Interviewer: The target is an integral membrane protein from Actinomycetes, possibly just one domain of it.

Target sequence: MTAGVVAAVRRRLGRRGAYLLLTGVTWLLYGIGTVLDPREGTARAAVVLRAAAPLQTWGWVWVAGGVLAILAAWSRCPARRTWGFAAAFAPPALWALAFGWAWVDGQWPQAWTGAVVWAGAALKVAIVATWRPDLEKIELPPLESGGRGG

Starting binder: SFFDEVDEDGMSLRDRLRPFAIVFYGILDFIVKFLEKRVDDDNKFLQLLREFRKFVRDFLDFLDN

The predicted pose of the binder on its target:
Amino acid sequence: MTAGVVAAVRRRLGRRGAYLLLTGVTWLLYGIGTVLDPREGTARAAVVLRAAAPLQTWGWVWVAGGVLAILAAWSRCPARRTWGFAAAFAPPALWALAFGWAWVDGQWPQAWTGAVVWAGAALKVAIVATWRPDLEKIELPPLESGGRGG
Amino acid sequence: SFFDEVDEDGMSLRDRLRPFAIVFYGILDFIVKFLEKRVDDDNKFLQLLREFRKFVRDFLDFLDN
């Protein structure tokens, strides 16, 4: 039953859309958790962000990114979908830079692993966004109809 | 070019990367401006981020042309 729902969603949204929906839901839940009860490790790494606003406030960035990604996953407009991927990219990119600063500034020597995880998450979003949609189409032109000299 | 090849959705790689560059530039610019208020201009990490912001800006200009 669960596999049937996943397959149906995959067929409706395509490979990239399903990824964007899953990512959006994940970011939304992470953001809600950050708003309600920020993780100690994130608070420790996010010194730059906490200097500007409480970490709970930055959790709303994750919520917004997640919501935008969920909505964009259902959009048929390729430009809106691409902006949805960019919205999903922003929260982990922000976290990666914040963790990177905490590591470089010496505030938390282990912060580099968090920076890597979040940079990887951001890069995965960007990579999936560049995938060609529906790659199962055969691109080889027919020899008899090509008009290709040579 | 490779960046100008259009896919089945009518979008080139340029079109797909532009929103990411815009967002990343915004994030870098925020962090650079914040750090400029907190650390000396000769801080090596701040200098690195300024160079990265410039690189992303130049990449955006490339994508827009």

Designer: All structures and binding effects here are computed; no binder has been made or tested.

Interviewer: The first mutant combines D7P and I27M. Binder loop residue D7 touches target P133, and I27, in the first helix, meets target A90 and L94. Is it expected to keep, gain or lose binding?

Designer: Likely to lose a great deal, with no reliable pose emerging. Either a stiffer loop or a longer side chain at 27 could be responsible. The starting design remains our reference.

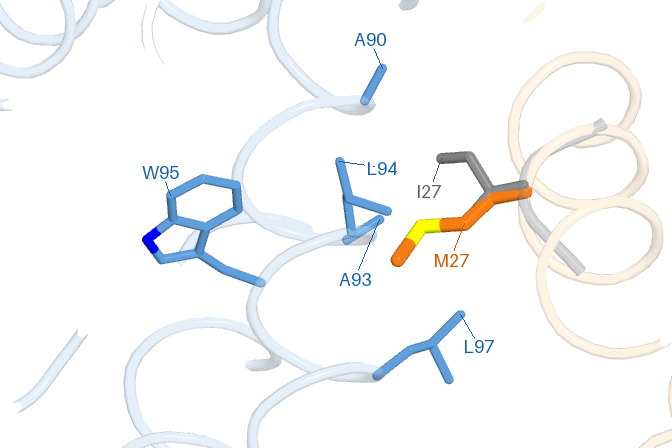
I27M overlaid on the earlier pose near target A90 and L94, with the old side chain gray, the new orange and target residues blue. These views use one predicted model apiece and draw its polar contacts as dashes; only those that persist from model to model count as bonds in the text.

Interviewer: How do I22Q and I27L affect the favourability of binding? Both alter the first helix, where I22 rests against target W83.

Designer: It drops sharply in the prediction, again without a trustworthy pose. Glutamine may suit the tryptophan poorly, or position 27 may need isoleucine's branched shape.

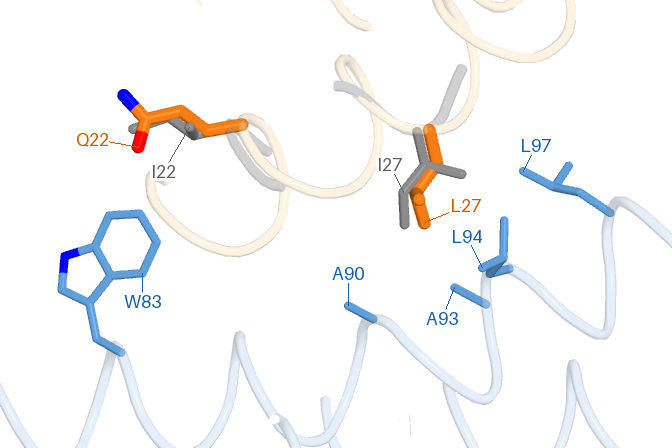
I27L and I22Q with target W83, A90 and L94.

Interviewer: F3, in the opening loop, and R57, in the second helix, have no lasting target contact. With F3W and R57K, is binding tightened or loosened?

Designer: Tightened, the prediction suggests, so this becomes the reference. Neither new residue engages the target, but binder L17 now meets target T130 and binder F24 reaches A93. Any benefit seems indirect.

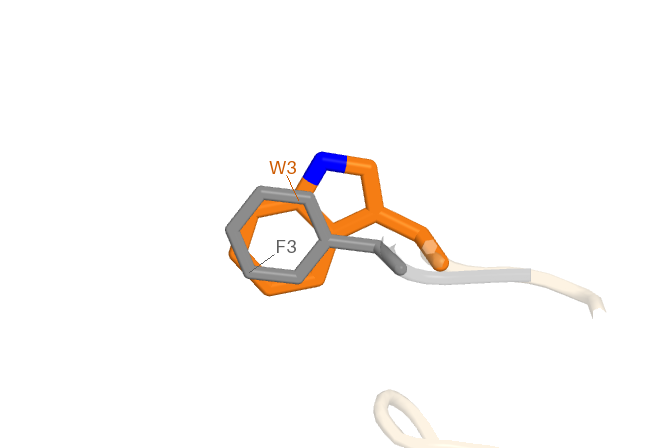
F3W, with no target residue near enough to draw.

Interviewer: Loop residue V6 grazes target R132, and D15, in the first helix, grazes T82. Is binding preserved, improved or reduced following V6P and D15E?

Designer: Predicted to improve, and both carry forward. Their own contacts stay faint, but the backbone of binder E5 hydrogen-bonds to target R132, and binder E8 forms a salt bridge with target R16. Proline may steady the loop, though glutamate's preference for helices could also contribute.

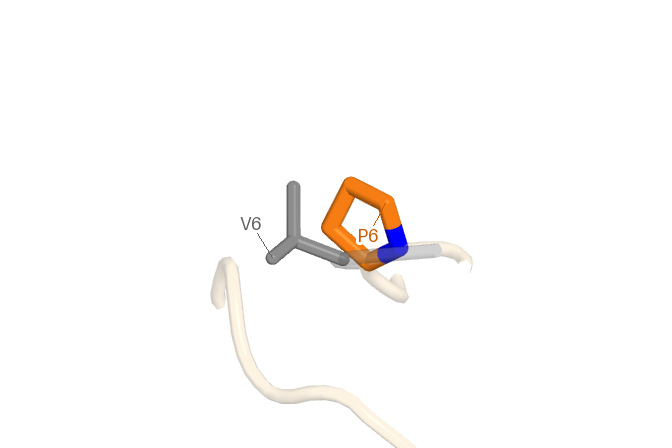
V6P, with no target residue within drawing range.

Interviewer: Is the mutant with I22V and F34Q the better binder? I22 touches target W83, and F34, late in the first helix, covers V48, A51 and A52.

Designer: No, predicted far worse. V22 still meets W83, but Q34 retains only A52, and the loop's new hydrogen bond and salt bridge disappear. A polar amide probably suits that nonpolar patch badly, though valine may share the blame.

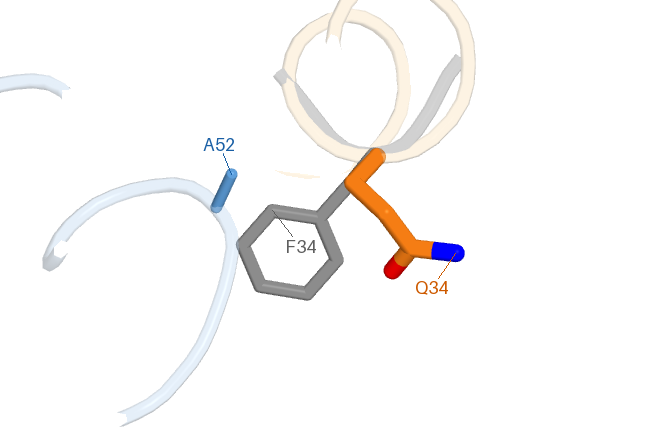
F34Q near target A52, with the old binder overlaid on the new pose.

Interviewer: In the same helix, E15 brushes target T82 and F30 leans against W58. Would E15I and F30S compromise the hold?

Designer: Yes, severely, according to the prediction. I15 remains marginal, S30 lets go of W58, and those two loop interactions vanish. Serine is plausibly too small and polar to cover a tryptophan, but its effect isn't isolated.

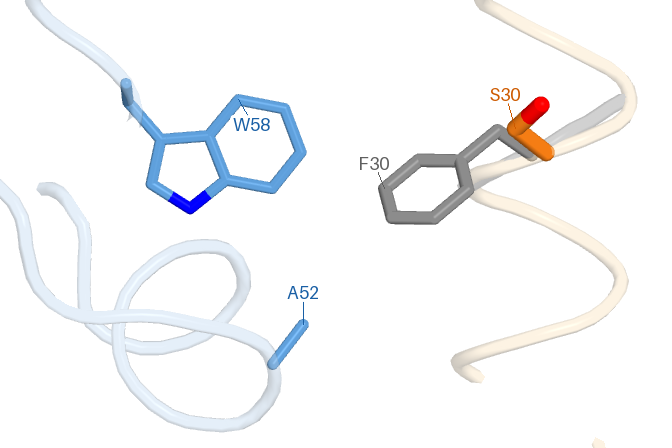
F30S with target A52 and W58.

Interviewer: Is I22V alone, shortening the side chain beside target W83, expected to keep, gain or lose binding?

Designer: Likely to lose binding. Valine still touches W83, while binder E5 loses its hydrogen bond. Isoleucine's extra carbon probably covers the ring better. The loss is smaller than with F34Q included, suggesting that glutamine also costs something.

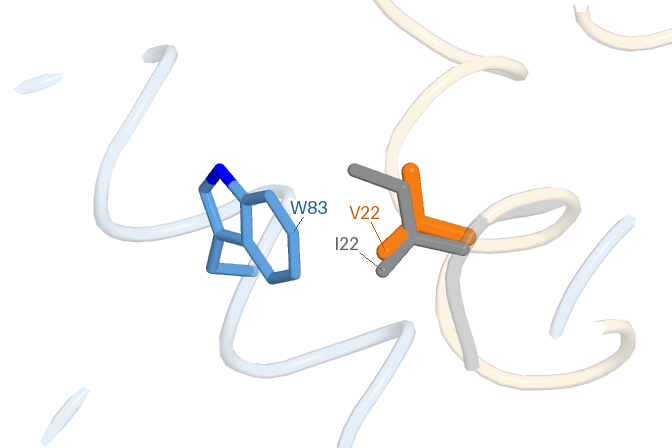
I22V beside target W83.

Interviewer: In the first helix, P19 sits against target T82 and W83, and V23 against A90. How do P19E and V23G affect favourability?

Designer: It is predicted to go down. E19 hydrogen-bonds to W83 and touches A79 and T82, but G23 only skims W83 and A86. The pose shifts and binder E8 loses its salt bridge. The new hydrogen bonding may not repay lost nonpolar contact and a more flexible helix.

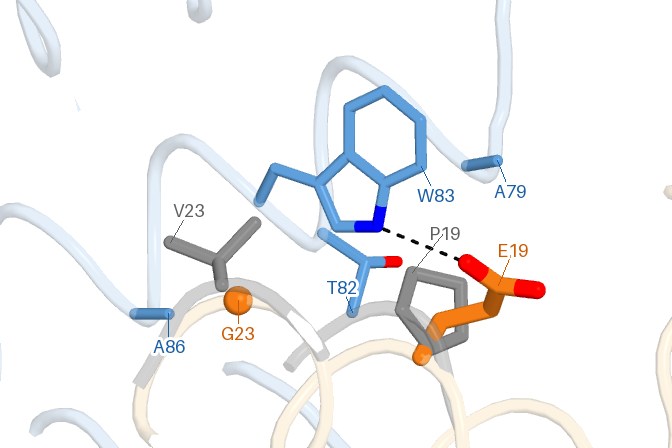
P19E and V23G near target A79, T82, W83 and A86, with the old binder overlaid on the new pose.

Interviewer: P6 lies at the edge of target R132, and F34 covers V48, A51 and A52. Do P6D and F34Y tighten or loosen binding?

Designer: They loosen it greatly, as modelled. D6 finds no stable partner, Y34 loses A52, and binder E5 and E8 lose their polar links. The loop may miss its proline, or the nonpolar patch may disfavour a hydroxyl.

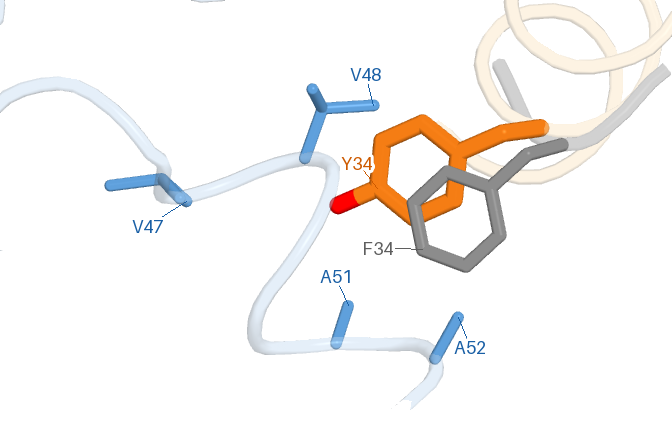
F34Y with target V47, V48, A51 and A52.

Interviewer: Binder E8 pairs with target R16, and F34 covers that same patch. Is binding preserved, improved or reduced by E8D and F34P?

Designer: Greatly reduced in the prediction. D8 touches target P133 instead of pairing with R16, and P34 keeps only A52. Aspartate may be too short for the bridge, and proline probably disturbs the helix.

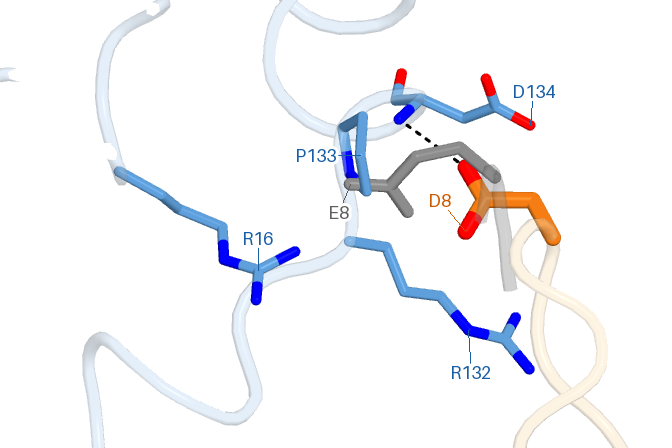
E8D near target R16, R132, P133 and D134.

Interviewer: Do D7L and E8R make a better binder? In the loop, D7 touches target R132 and E8 bridges to target R16.

Designer: No, predicted much worse. L7 loses contact, R8 only brushes target R132, P133 and I138, and binder L13 and L17 leave T130. Removing acids and adding positive charge near target arginines is a plausible cause.

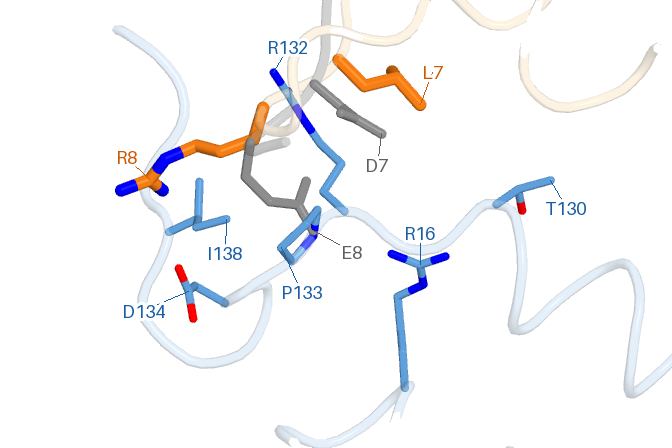
E8R and D7L near target R16, R132, P133 and I138.

Interviewer: F52, in the second helix, makes no consistent target contact. Would F52L compromise the hold?

Designer: Unlikely; it is predicted to tighten, and this becomes the reference. L52 doesn't engage the target either, so contacts don't explain the gain. Perhaps the binder's helices fit together better.

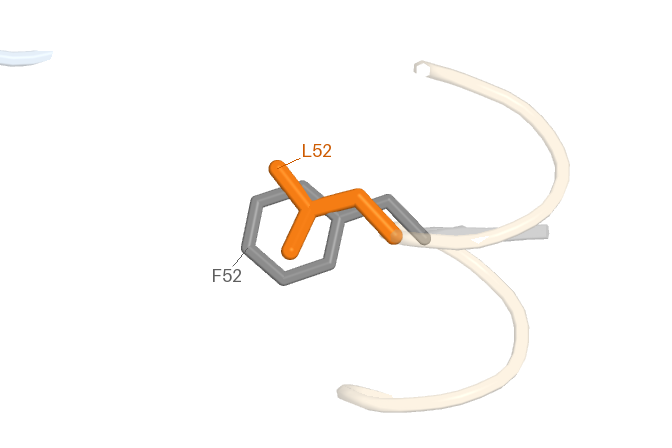
F52L, with no target residue close enough to show.

Interviewer: In the first helix, F20 spans target F85, A86, F89, V125, A126 and A129, while F34 covers V48, A51 and A52. Should F20V with F34M keep, gain or lose binding?

Designer: Likely to gain, and both join the reference. V20 touches just A86 and F89, and M34 touches A51 and A52. Binder E8 switches its bridge to target R132, and binder R16 no longer crowds the like-charged target R16. Slimmer nonpolar side chains may seat the helix better, but neither change can be credited alone.

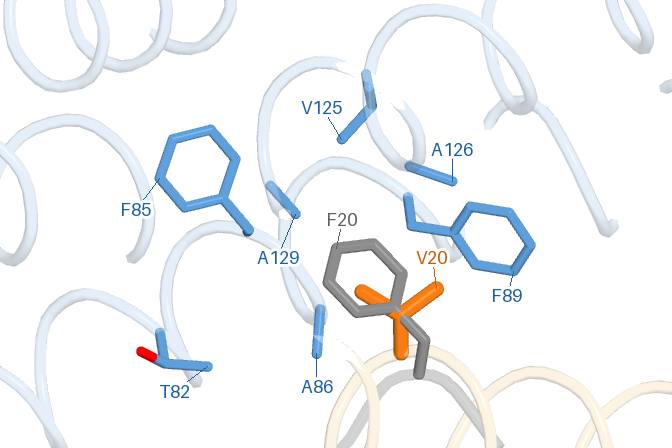
F20V with target F85, A86, F89, V125, A126 and A129.

Interviewer: Along that helix, V23 meets target A86 and A90, and L35 meets V48 and W101. What happens to favourability with V23K and L35M?

Designer: It is predicted to fall steeply, leaving no dependable pose. Burying lysine's charge against alanines seems the likelier problem, although methionine may contribute.

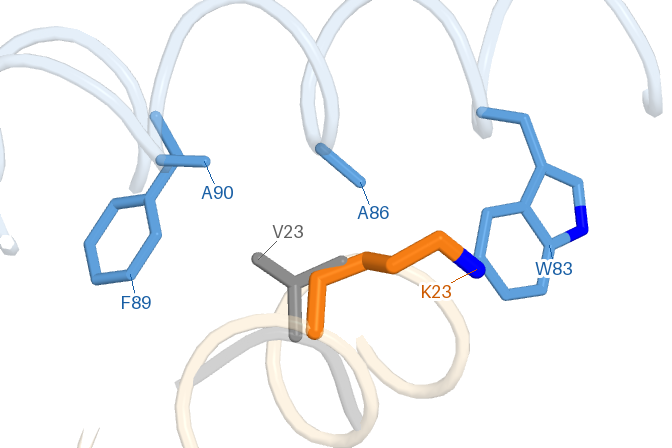
V23K overlaid on the earlier pose near target W83, A86, F89 and A90.

Interviewer: Also in that helix, L13 touches target T130 and F30 touches W58. With L13Q and F30L, is binding tightened or loosened?

Designer: Seemingly neither, in the prediction, so the reference stays. Q13 hydrogen-bonds to the T130 backbone, while binder R16 loses its bond there. L30 keeps the W58 contact that serine lost, suggesting that nonpolar bulk can suffice without a ring.

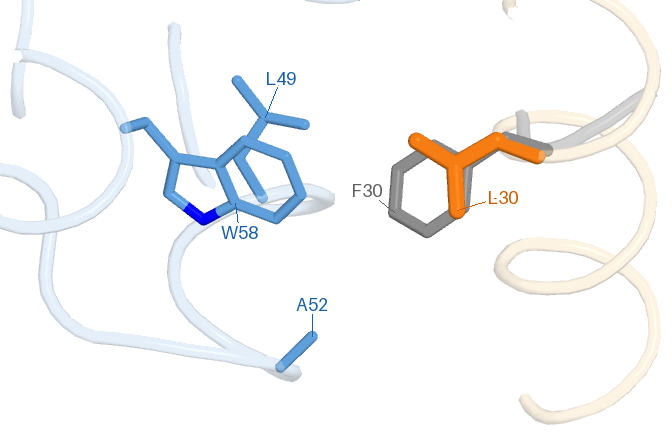
F30L with target L49, A52 and W58.

Interviewer: Loop residue E8 now pairs with target R132, and helix residue I31 meets L94 and L97. Is binding preserved, improved or reduced following E8P and I31V?

Designer: Predicted to be roughly preserved, so neither is adopted. P8 lies against target P133 and L135, and V31 keeps only L97. New nonpolar contact may offset the lost salt bridge.

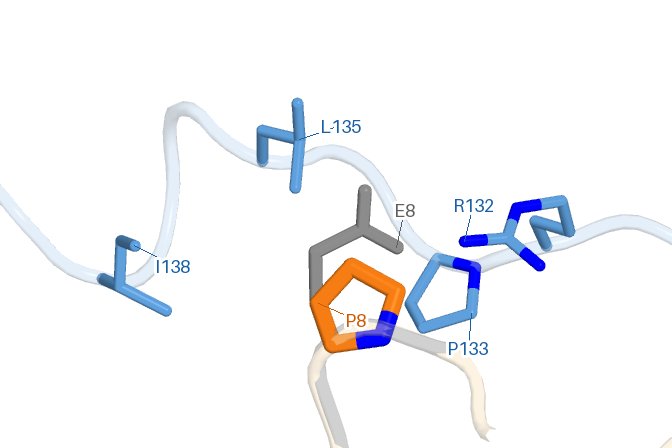
E8P near target R132, P133, L135 and I138.

Interviewer: Which design is best overall?

Designer: The one carrying F3W, V6P, D15E, F20V, F34M, F52L and R57K, predicted to bind far better than the start: SFWDEPDEDGMSLRERLRPVAIVFYGILDFIVKMLEKRVDDDNKFLQLLRELRKFVKDFLDFLDN

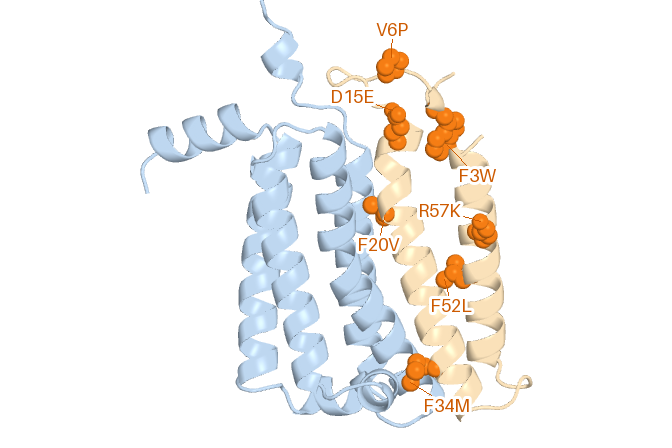
The final complex, target pale blue and binder pale orange, with side chains that differ from the start as orange spheres.

Interviewer: What does this target want from a binder?

Designer: The predictions favour a largely nonpolar helix face. Binder P19 and I22 meet target W83, V20 and F24 meet F89, and V23 and I27 meet A90. Further along, L28 and I31 meet L97, F30 meets W58, M34 meets A51 and A52, and L35, V39 and F45 gather around W101.

Isoleucine is favoured at 22 and is the safest choice at 27. Valine suits 20 and 23, methionine suits 34, and phenylalanine or leucine can serve at 30. The opening loop fares well with proline at 6 and acids near target R132, though the salt bridge from position 8 appears replaceable.

The predictions argue against arginine at 8, glycine or lysine at 23, serine at 30, and glutamine, tyrosine or proline at 34. Each comes with a second change, so these warnings are inferences. More contact is not always favoured, and positions off the interface, such as 52, can matter too.